Scientist: How can a small helical binder cover a patch of exposed hydrophobic side chains while satisfying the backbone groups and charges around it? That is the problem posed by this site on a nucleotidyltransferase domain-containing protein from Leisingera.

The target is: MQLPQINLSHDSYRSSLYFGGRETRMTRFEVLQEQRRQLHLKAAKAAWQTIHSELARKGIAHELFGSLAKGDFREHSDIDLMILGKLSCGERAMVRRFAEDTASNAQVKLDLHFAEDLTERTLSALLEH

The starting binder, our first parent sequence, is: MSAFMEQLEEFYRKLEEEVRRTGSPRARDILDRFRRELEEARRTGGAREALIRAIRIIMEAAQ

Predicted complex (target, then binder):
Amino acid sequence: MQLPQINLSHDSYRSSLYFGGRETRMTRFEVLQEQRRQLHLKAAKAAWQTIHSELARKGIAHELFGSLAKGDFREHSDIDLMILGKLSCGERAMVRRFAEDTASNAQVKLDLHFAEDLTERTLSALLEH
Amino acid sequence: MSAFMEQLEEFYRKLEEEVRRTGSPRARDILDRFRRELEEARRTGGAREALIRAIRIIMEAAQ
């Protein structure tokens, strides 16, 4: 016999799965939160691909890291991007402007790092934890 | 020497100095992992990929 999925709202409560005898259903809030998370992830992936394609075209070495790279991206996660190598002032400005504009247009935060900026002080801070 | 190799060497020197200054066991572990990447890059010429992995080691330690 098929169990009814019926609850309070067709959209808000249809995501329920039967778990160990009950009643663990996604609330309307949880469904909306998951939808926002998935939209945010899609926007972040699209922004990343746009940034990646342009940096690759210009021959600028870079690496994605953090939650987007690991696959545990959440609603408030940033795109974490490291730019590798030595860059001219013009190259740095162009990369920053393009990558930040791309992320902003997607309404996703970008955490942009230049590897050449890493210092003993930054390393000290990392190592204290 | 490539720009990537130069950058990798520079980061190793900075990390080595920090280990010497602090004596931190965590810093020494990170230095050892970094050294292995540097030595591999010297042996193979794969400086770009070694730098990427070395930066990942540092970034993961920041979490």

Colleague: Structures and outcomes alike are computed here, so each verdict comes from a prediction rather than an assay. Every variant is compared with the parent sequence, meaning the best design so far.

Scientist: What about aspartate in place of Gln7, glutamate in place of Leu15 and lysine in place of Glu18, all in helix 1?

Colleague: That is predicted to be harmful. In the parent, Gln7 hydrogen-bonds to the target's Gly85 backbone, Leu15 touches its Leu127, and Glu18 bonds to its Ser124. The variant cannot be placed reliably, though a charge beside that target leucine may be one liability.

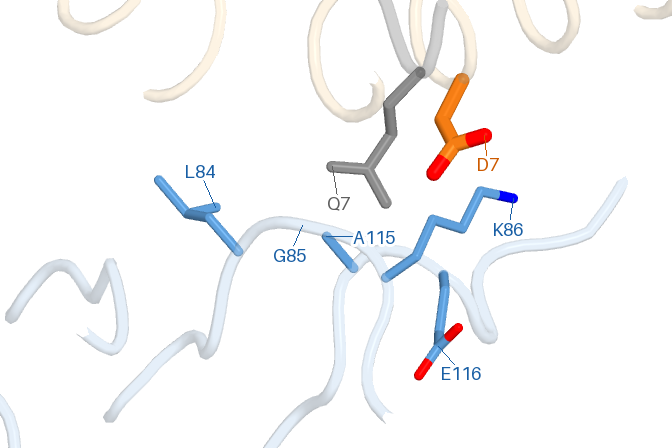
Aspartate in place of Gln7, overlaid on the parent's pose near target Gly85, with the old side chain gray, the new orange and the target blue. In every panel, a dashed line is a polar contact in that particular model; the discussion ignores those that don't recur across predictions.

Scientist: And tyrosine in place of Phe4, with arginine in place of both Glu6 and Lys14?

Colleague: These helix 1 mutations are predicted to be harmful, leaving the binder's position uncertain. Phe4 normally lies against target Ala61, Leu84 and Gly85, Lys14 bonds to the target's Leu118 backbone, and Glu6 has no steady partner. Their separate effects are unresolved.

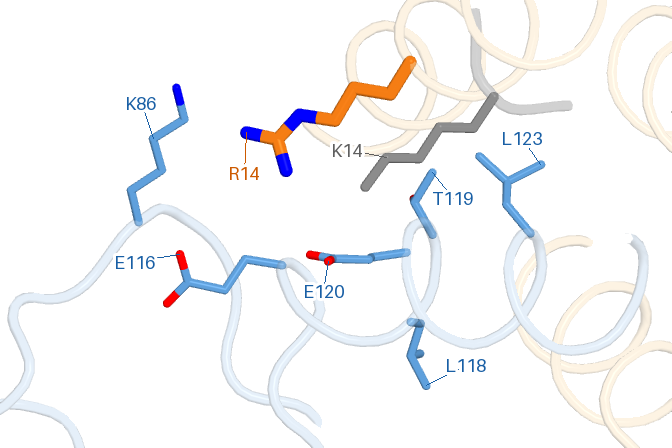
Arginine in place of Lys14, near target Leu118, Glu120 and Leu123.

Scientist: Suppose tyrosine in place of Phe4 comes with valine in place of Glu18.

Colleague: This pair is predicted to be very helpful and gives the new parent sequence. Tyr4 keeps a ring against target Ala61 and Gly85 while adding hydrogen bonds to the target backbone at Gly59 and Ala61. Val18 rests on target Ser124, which loses its bonds to the binder's Glu18 and Arg21. The added hydroxyl is an attractive explanation, but neither mutation is isolated.

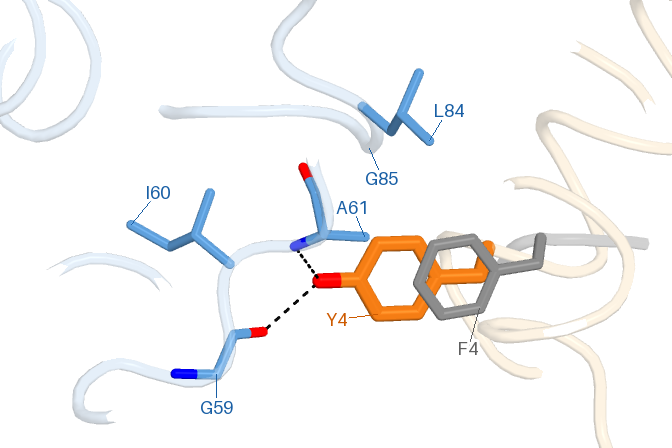
Tyrosine in place of Phe4, near target Gly59, Ala61 and Gly85.

Scientist: What does phenylalanine in place of Gln7 do?

Colleague: On its own, it is predicted to be very harmful. No dependable arrangement emerges. Phenylalanine cannot reproduce glutamine's hydrogen bond to the target's Gly85 backbone, which suggests that this spot needs the amide.

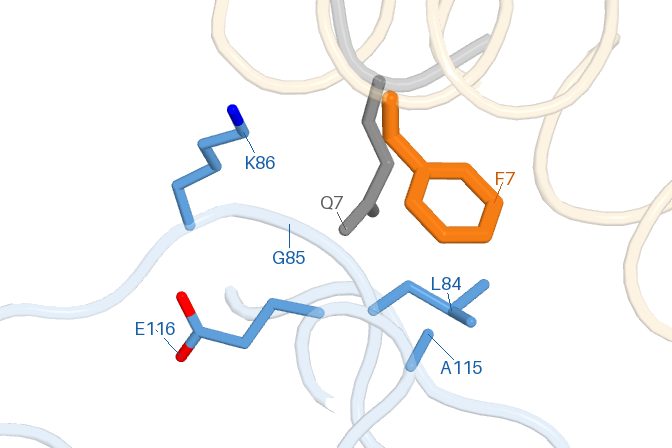
Phenylalanine in place of Gln7, overlaid on the parent's pose near target Gly85 and Lys86.

Scientist: In helix 3, how about threonine in place of Ile55 and leucine in place of the binder's Ala61?

Colleague: Together they are predicted to be very harmful. Ile55 covers target Leu84, whereas Thr55 meets target Met82 and Leu118, and the binder's Leu51 also leaves Leu84. The new leucine finds no lasting contact. A smaller, polar residue probably covers this hydrophobic patch poorly.

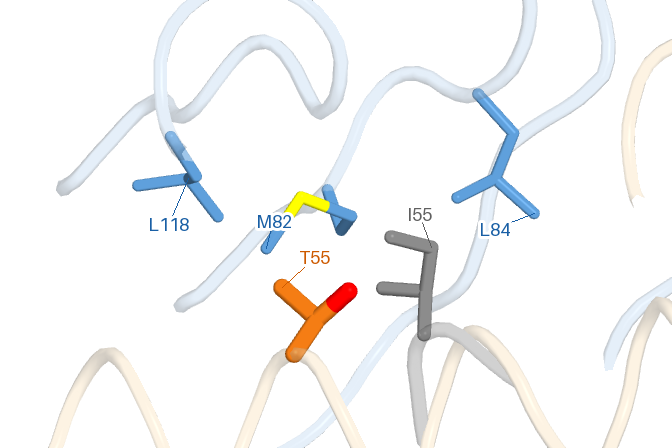
Threonine in place of Ile55, near target Met82, Leu84 and Leu118.

Scientist: And tyrosine in place of Arg48, earlier in that helix?

Colleague: It is predicted to be very harmful. Arg48 lies against target Ala61, while tyrosine reaches target Glu63 and Leu84. Meanwhile, the binder's Tyr4 loses its bond to that alanine and Ile52 loses contact with it. The new interactions seem to come at the expense of the original seating.

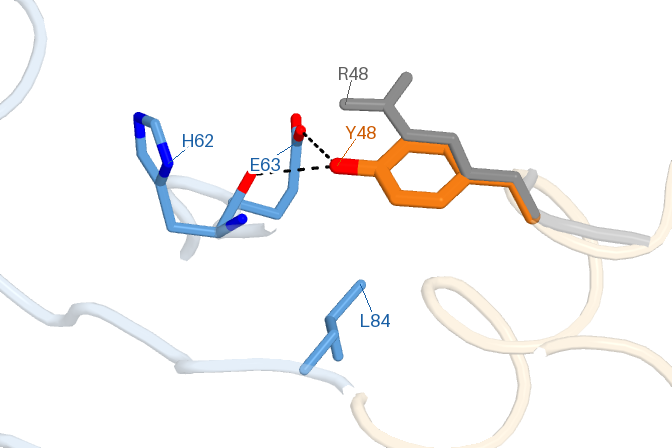
Tyrosine in place of Arg48, near target Glu63 and Leu84, with the parent overlaid on the new pose.

Scientist: What happens with alanine in place of Arg26, in helix 2?

Colleague: That is predicted to be harmless, essentially neutral, and the parent sequence stays. Hydrogen bonds to the target backbone at Leu127 and His129 disappear, while the binder's Arg21 gains a salt bridge to target Glu120. The lost bonds may be dispensable, or compensated.

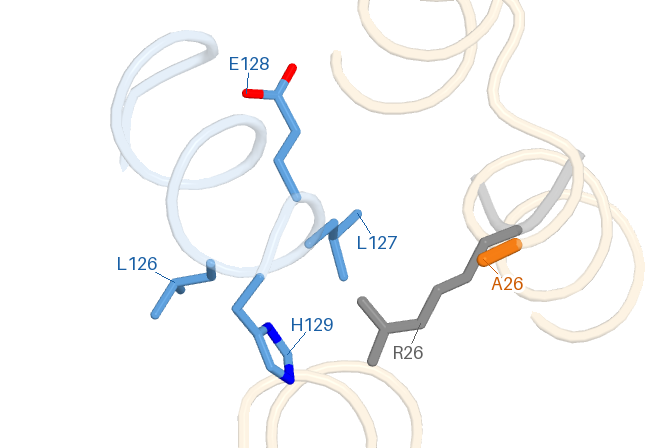
Alanine in place of Arg26, near target Leu127 and His129.

Scientist: Take lysine in place of Glu17, tyrosine in place of Val18 and valine in place of Leu51.

Colleague: The combination is predicted to be very harmful, with no trustworthy placement. Lysine should relieve Glu17's repulsion with target Glu120, but tyrosine may crowd target Ser124, and valine may fall short of target Leu84.

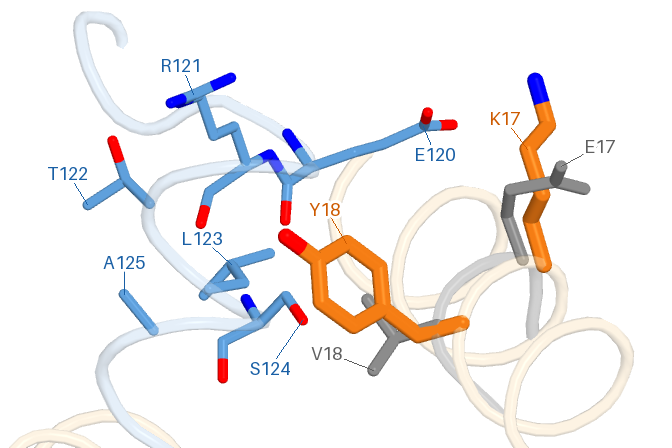
Tyrosine in place of Val18 and lysine in place of Glu17, overlaid on the parent's pose near target Glu120 and Ser124.

Scientist: How about methionine in place of Phe11, phenylalanine in place of Ile52 and aspartate in place of the terminal Gln63?

Colleague: This variant is predicted to be harmful. Of target Ala115, Leu118 and Leu123, position 11 retains only Leu118. Position 52 shifts from target Ala61 and Leu84 to Glu63 and Phe65, and Asp63 leaves target Lys70 despite their opposite charges. Tyr4 also loses both backbone bonds, perhaps because the new ring displaces the binder.

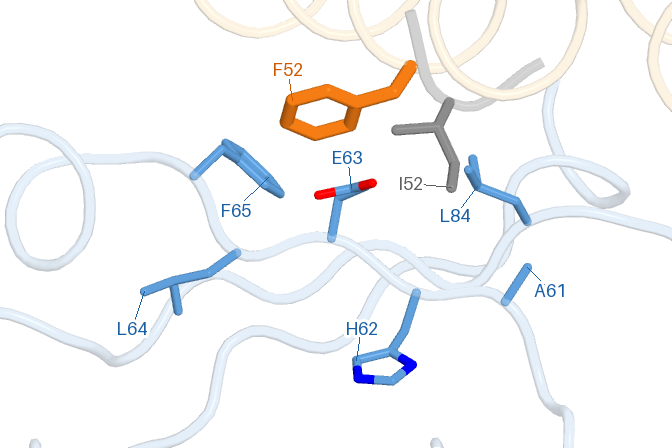
Phenylalanine in place of Ile52, near target Ala61, Glu63, Phe65 and Leu84.

Scientist: What of tryptophan in place of Ile30, threonine in place of Ile58 and arginine in place of the binder's Ala61?

Colleague: They are predicted to be very harmful, and the complex is unresolved. In the parent, Ile30 meets target Leu127 and Ile58 meets target Leu123, while the alanine only grazes the surface. Extra bulk and polarity could both disturb the fit against these leucines.

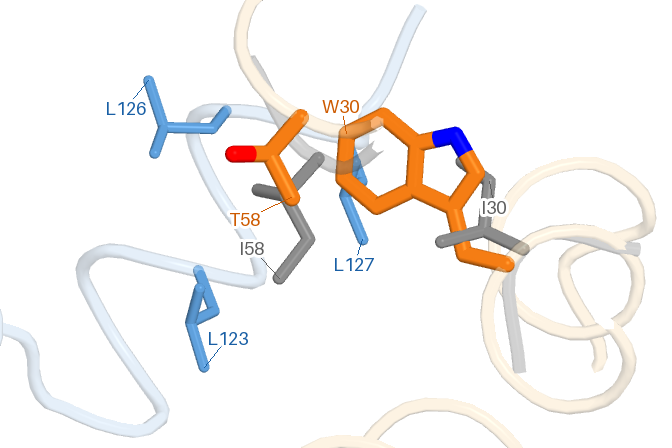
Tryptophan in place of Ile30 and threonine in place of Ile58, overlaid on the parent's pose near target Leu123, Leu126 and Leu127.

Scientist: And lysine in place of Arg56, in helix 3?

Colleague: Although it keeps the charge, it is predicted to be harmful. The salt bridge to target Glu63 survives, but Tyr4 loses its bond to target Gly59, and Ile52 moves from target Ala61 to Glu63. Arginine's longer reach and broad tip may hold the helix in a better position.

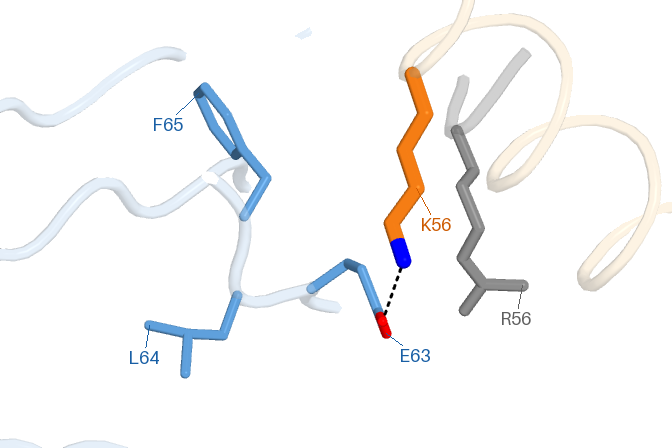
Lysine in place of Arg56, near target Glu63 and Phe65.

Scientist: What about valine in place of Ile30, in helix 2?

Colleague: This mutation is predicted to be helpful and joins the parent sequence. Valine still touches target Leu127, and now the binder's Arg26 and Ala27 rest against it too, while Arg21 pairs with target Glu120. Removing one carbon may let helix 2 settle closer.

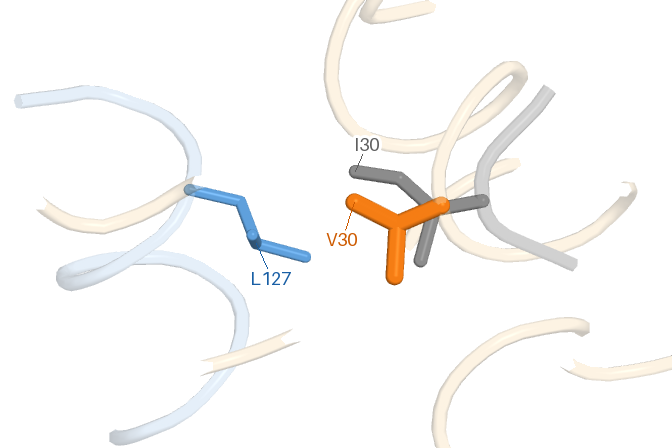
Valine in place of Ile30, beside target Leu127.

Scientist: Consider alanine in place of Gln7, with leucine in place of both Glu17 and the binder's Ala61.

Colleague: That set is predicted to be very harmful and has no reliable pose. The parent's Glu17 touches target Glu120, and its Ala61 brushes target Leu127. Losing Gln7's bond to target Gly85 would fit the phenylalanine result, although the leucines could contribute.

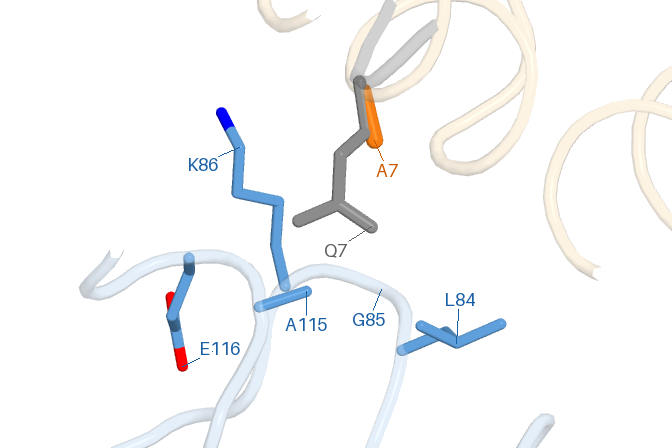
Alanine in place of Gln7, overlaid on the parent's pose near target Gly85.

Scientist: How does tryptophan in place of Arg48 fare?

Colleague: It is predicted to be very harmful. Tryptophan touches target Ala61 as arginine does, and the only loss is between the binder's Phe11 and target Leu123. The contacts do not explain so large an effect.

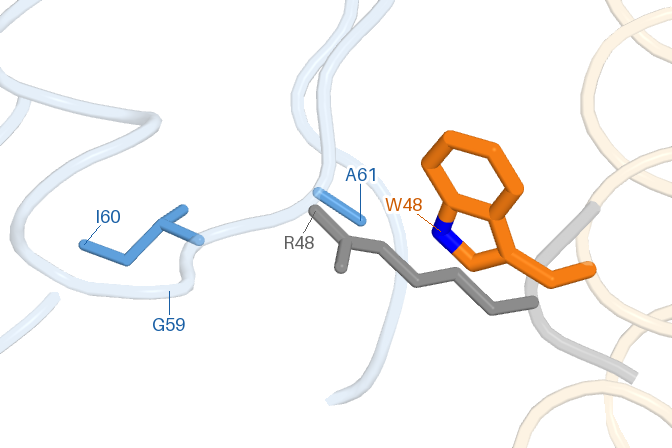
Tryptophan in place of Arg48, near target Gly59, Ile60 and Ala61.

Scientist: And that same mutation with leucine in place of Tyr4 and isoleucine in place of Gln63?

Colleague: This too is predicted to be very harmful, with the binder's placement in doubt. Leucine cannot make Tyr4's bonds to target Gly59 and Ala61, while Gln63 has little contact to lose. The tryptophan alone could account for the result.

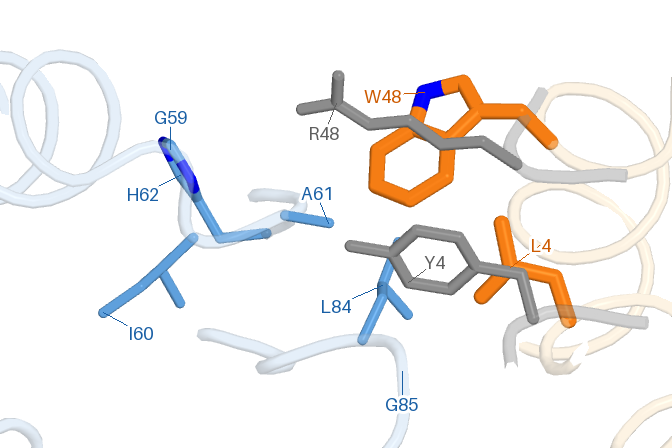
Leucine in place of Tyr4 and tryptophan in place of Arg48, near target Gly59, Ala61 and Gly85.

Scientist: What about leucine in place of both Phe11 and Met59, plus valine in place of Leu51?

Colleague: These are predicted to be very harmful together. Leu11 keeps only target Leu118, Val51 no longer reaches target Leu84, and Leu59 keeps target Phe65 but loses Met82. Thinner hydrophobic coverage is a plausible cause.

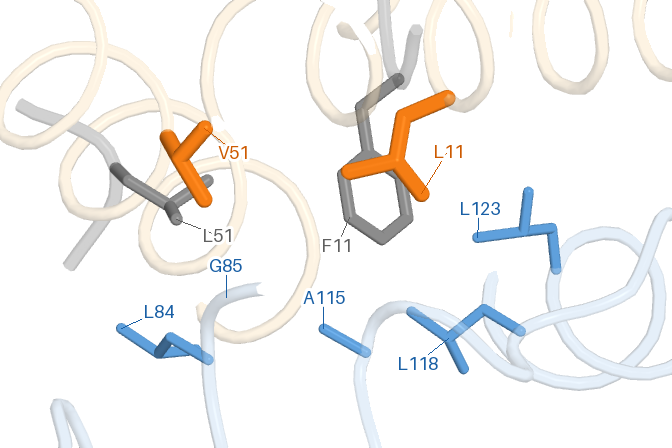
Leucine in place of Phe11 and valine in place of Leu51, near target Leu84 and Leu118.

Scientist: Suppose leucine in place of Phe11 comes with histidine in place of Arg26 and lysine in place of Ala27.

Colleague: That variant is predicted to be helpful, and all three mutations enter the parent sequence. Lys27 keeps contact with target Leu127 and adds a salt bridge to target Glu128, while His26 only skims that leucine. Leu11 again touches just target Leu118. The new charge pair may drive the gain, and the previous variant's trouble now seems likelier to lie at positions 51 or 59.

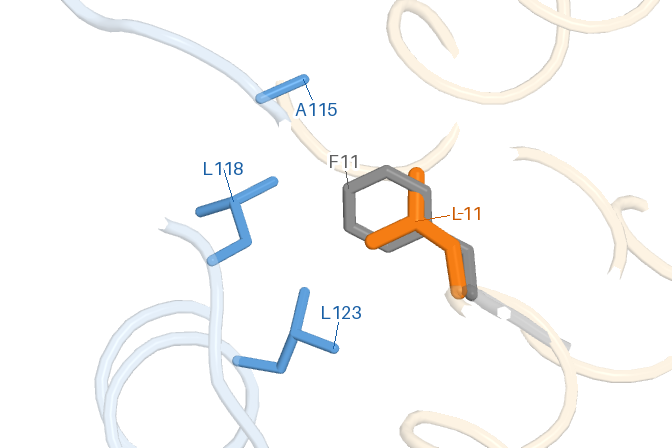
Leucine in place of Phe11, near target Ala115, Leu118 and Leu123.

Scientist: And glutamate in place of Leu51 with leucine in place of Met59?

Colleague: The pair is predicted to be very harmful, yielding no convincing complex. Glutamate would put a charge against target Leu84, and branched leucine may not match methionine's reach across target Phe65, Met82 and Leu126. Either could be responsible.

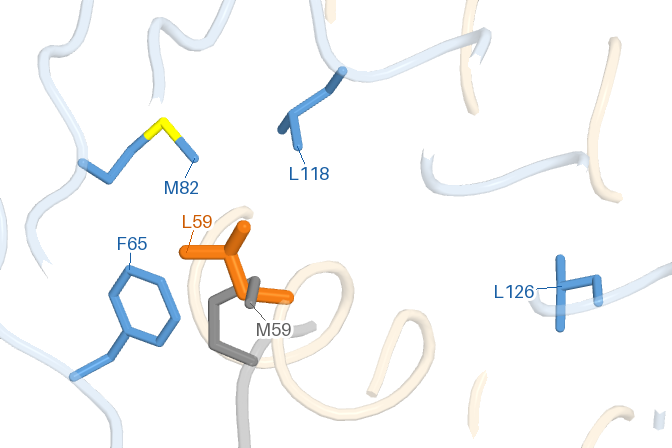
Leucine in place of Met59, near target Phe65, Met82 and Leu126.

Scientist: Which design comes out best overall?

Colleague: The one carrying Tyr4, Leu11, Val18, His26, Lys27 and Val30. It is predicted to be far better than the start, with a confidently modelled interface.

Its sequence is: MSAYMEQLEELYRKLEEVVRRTGSPHKRDVLDRFRRELEEARRTGGAREALIRAIRIIMEAAQ

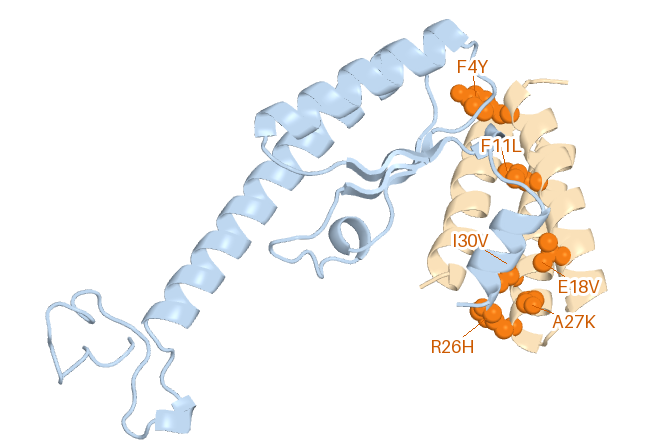
The final complex, with the target pale blue, the binder pale orange and side chains that differ from the start as orange spheres.

Scientist: So what does this target want from a binder?

Colleague: The predictions favor a hydrophobic face on helix 3, with Leu51, Ile52 and Ile55 around target Leu84, Ile58 on target Leu123, and Met59 across target Phe65 and Met82. Most of that evidence comes from combined mutations. Helix 2 does best with compact Val30 against target Leu127.

Around this center, they favor side chains that hydrogen-bond to the target backbone: Tyr4, Gln7, Lys14 and Arg48. The binder's Arg56, Arg21 and Lys27 supply positive partners for target Glu63, Glu120 and Glu128, respectively, while position 26 is tolerant.

They disfavor aromatic rings at binder positions 7 and 48, and lysine at 56. Less certainly, they also argue against added bulk at 18, 30 or 52, and against shorter or polar side chains along the hydrophobic face of helix 3.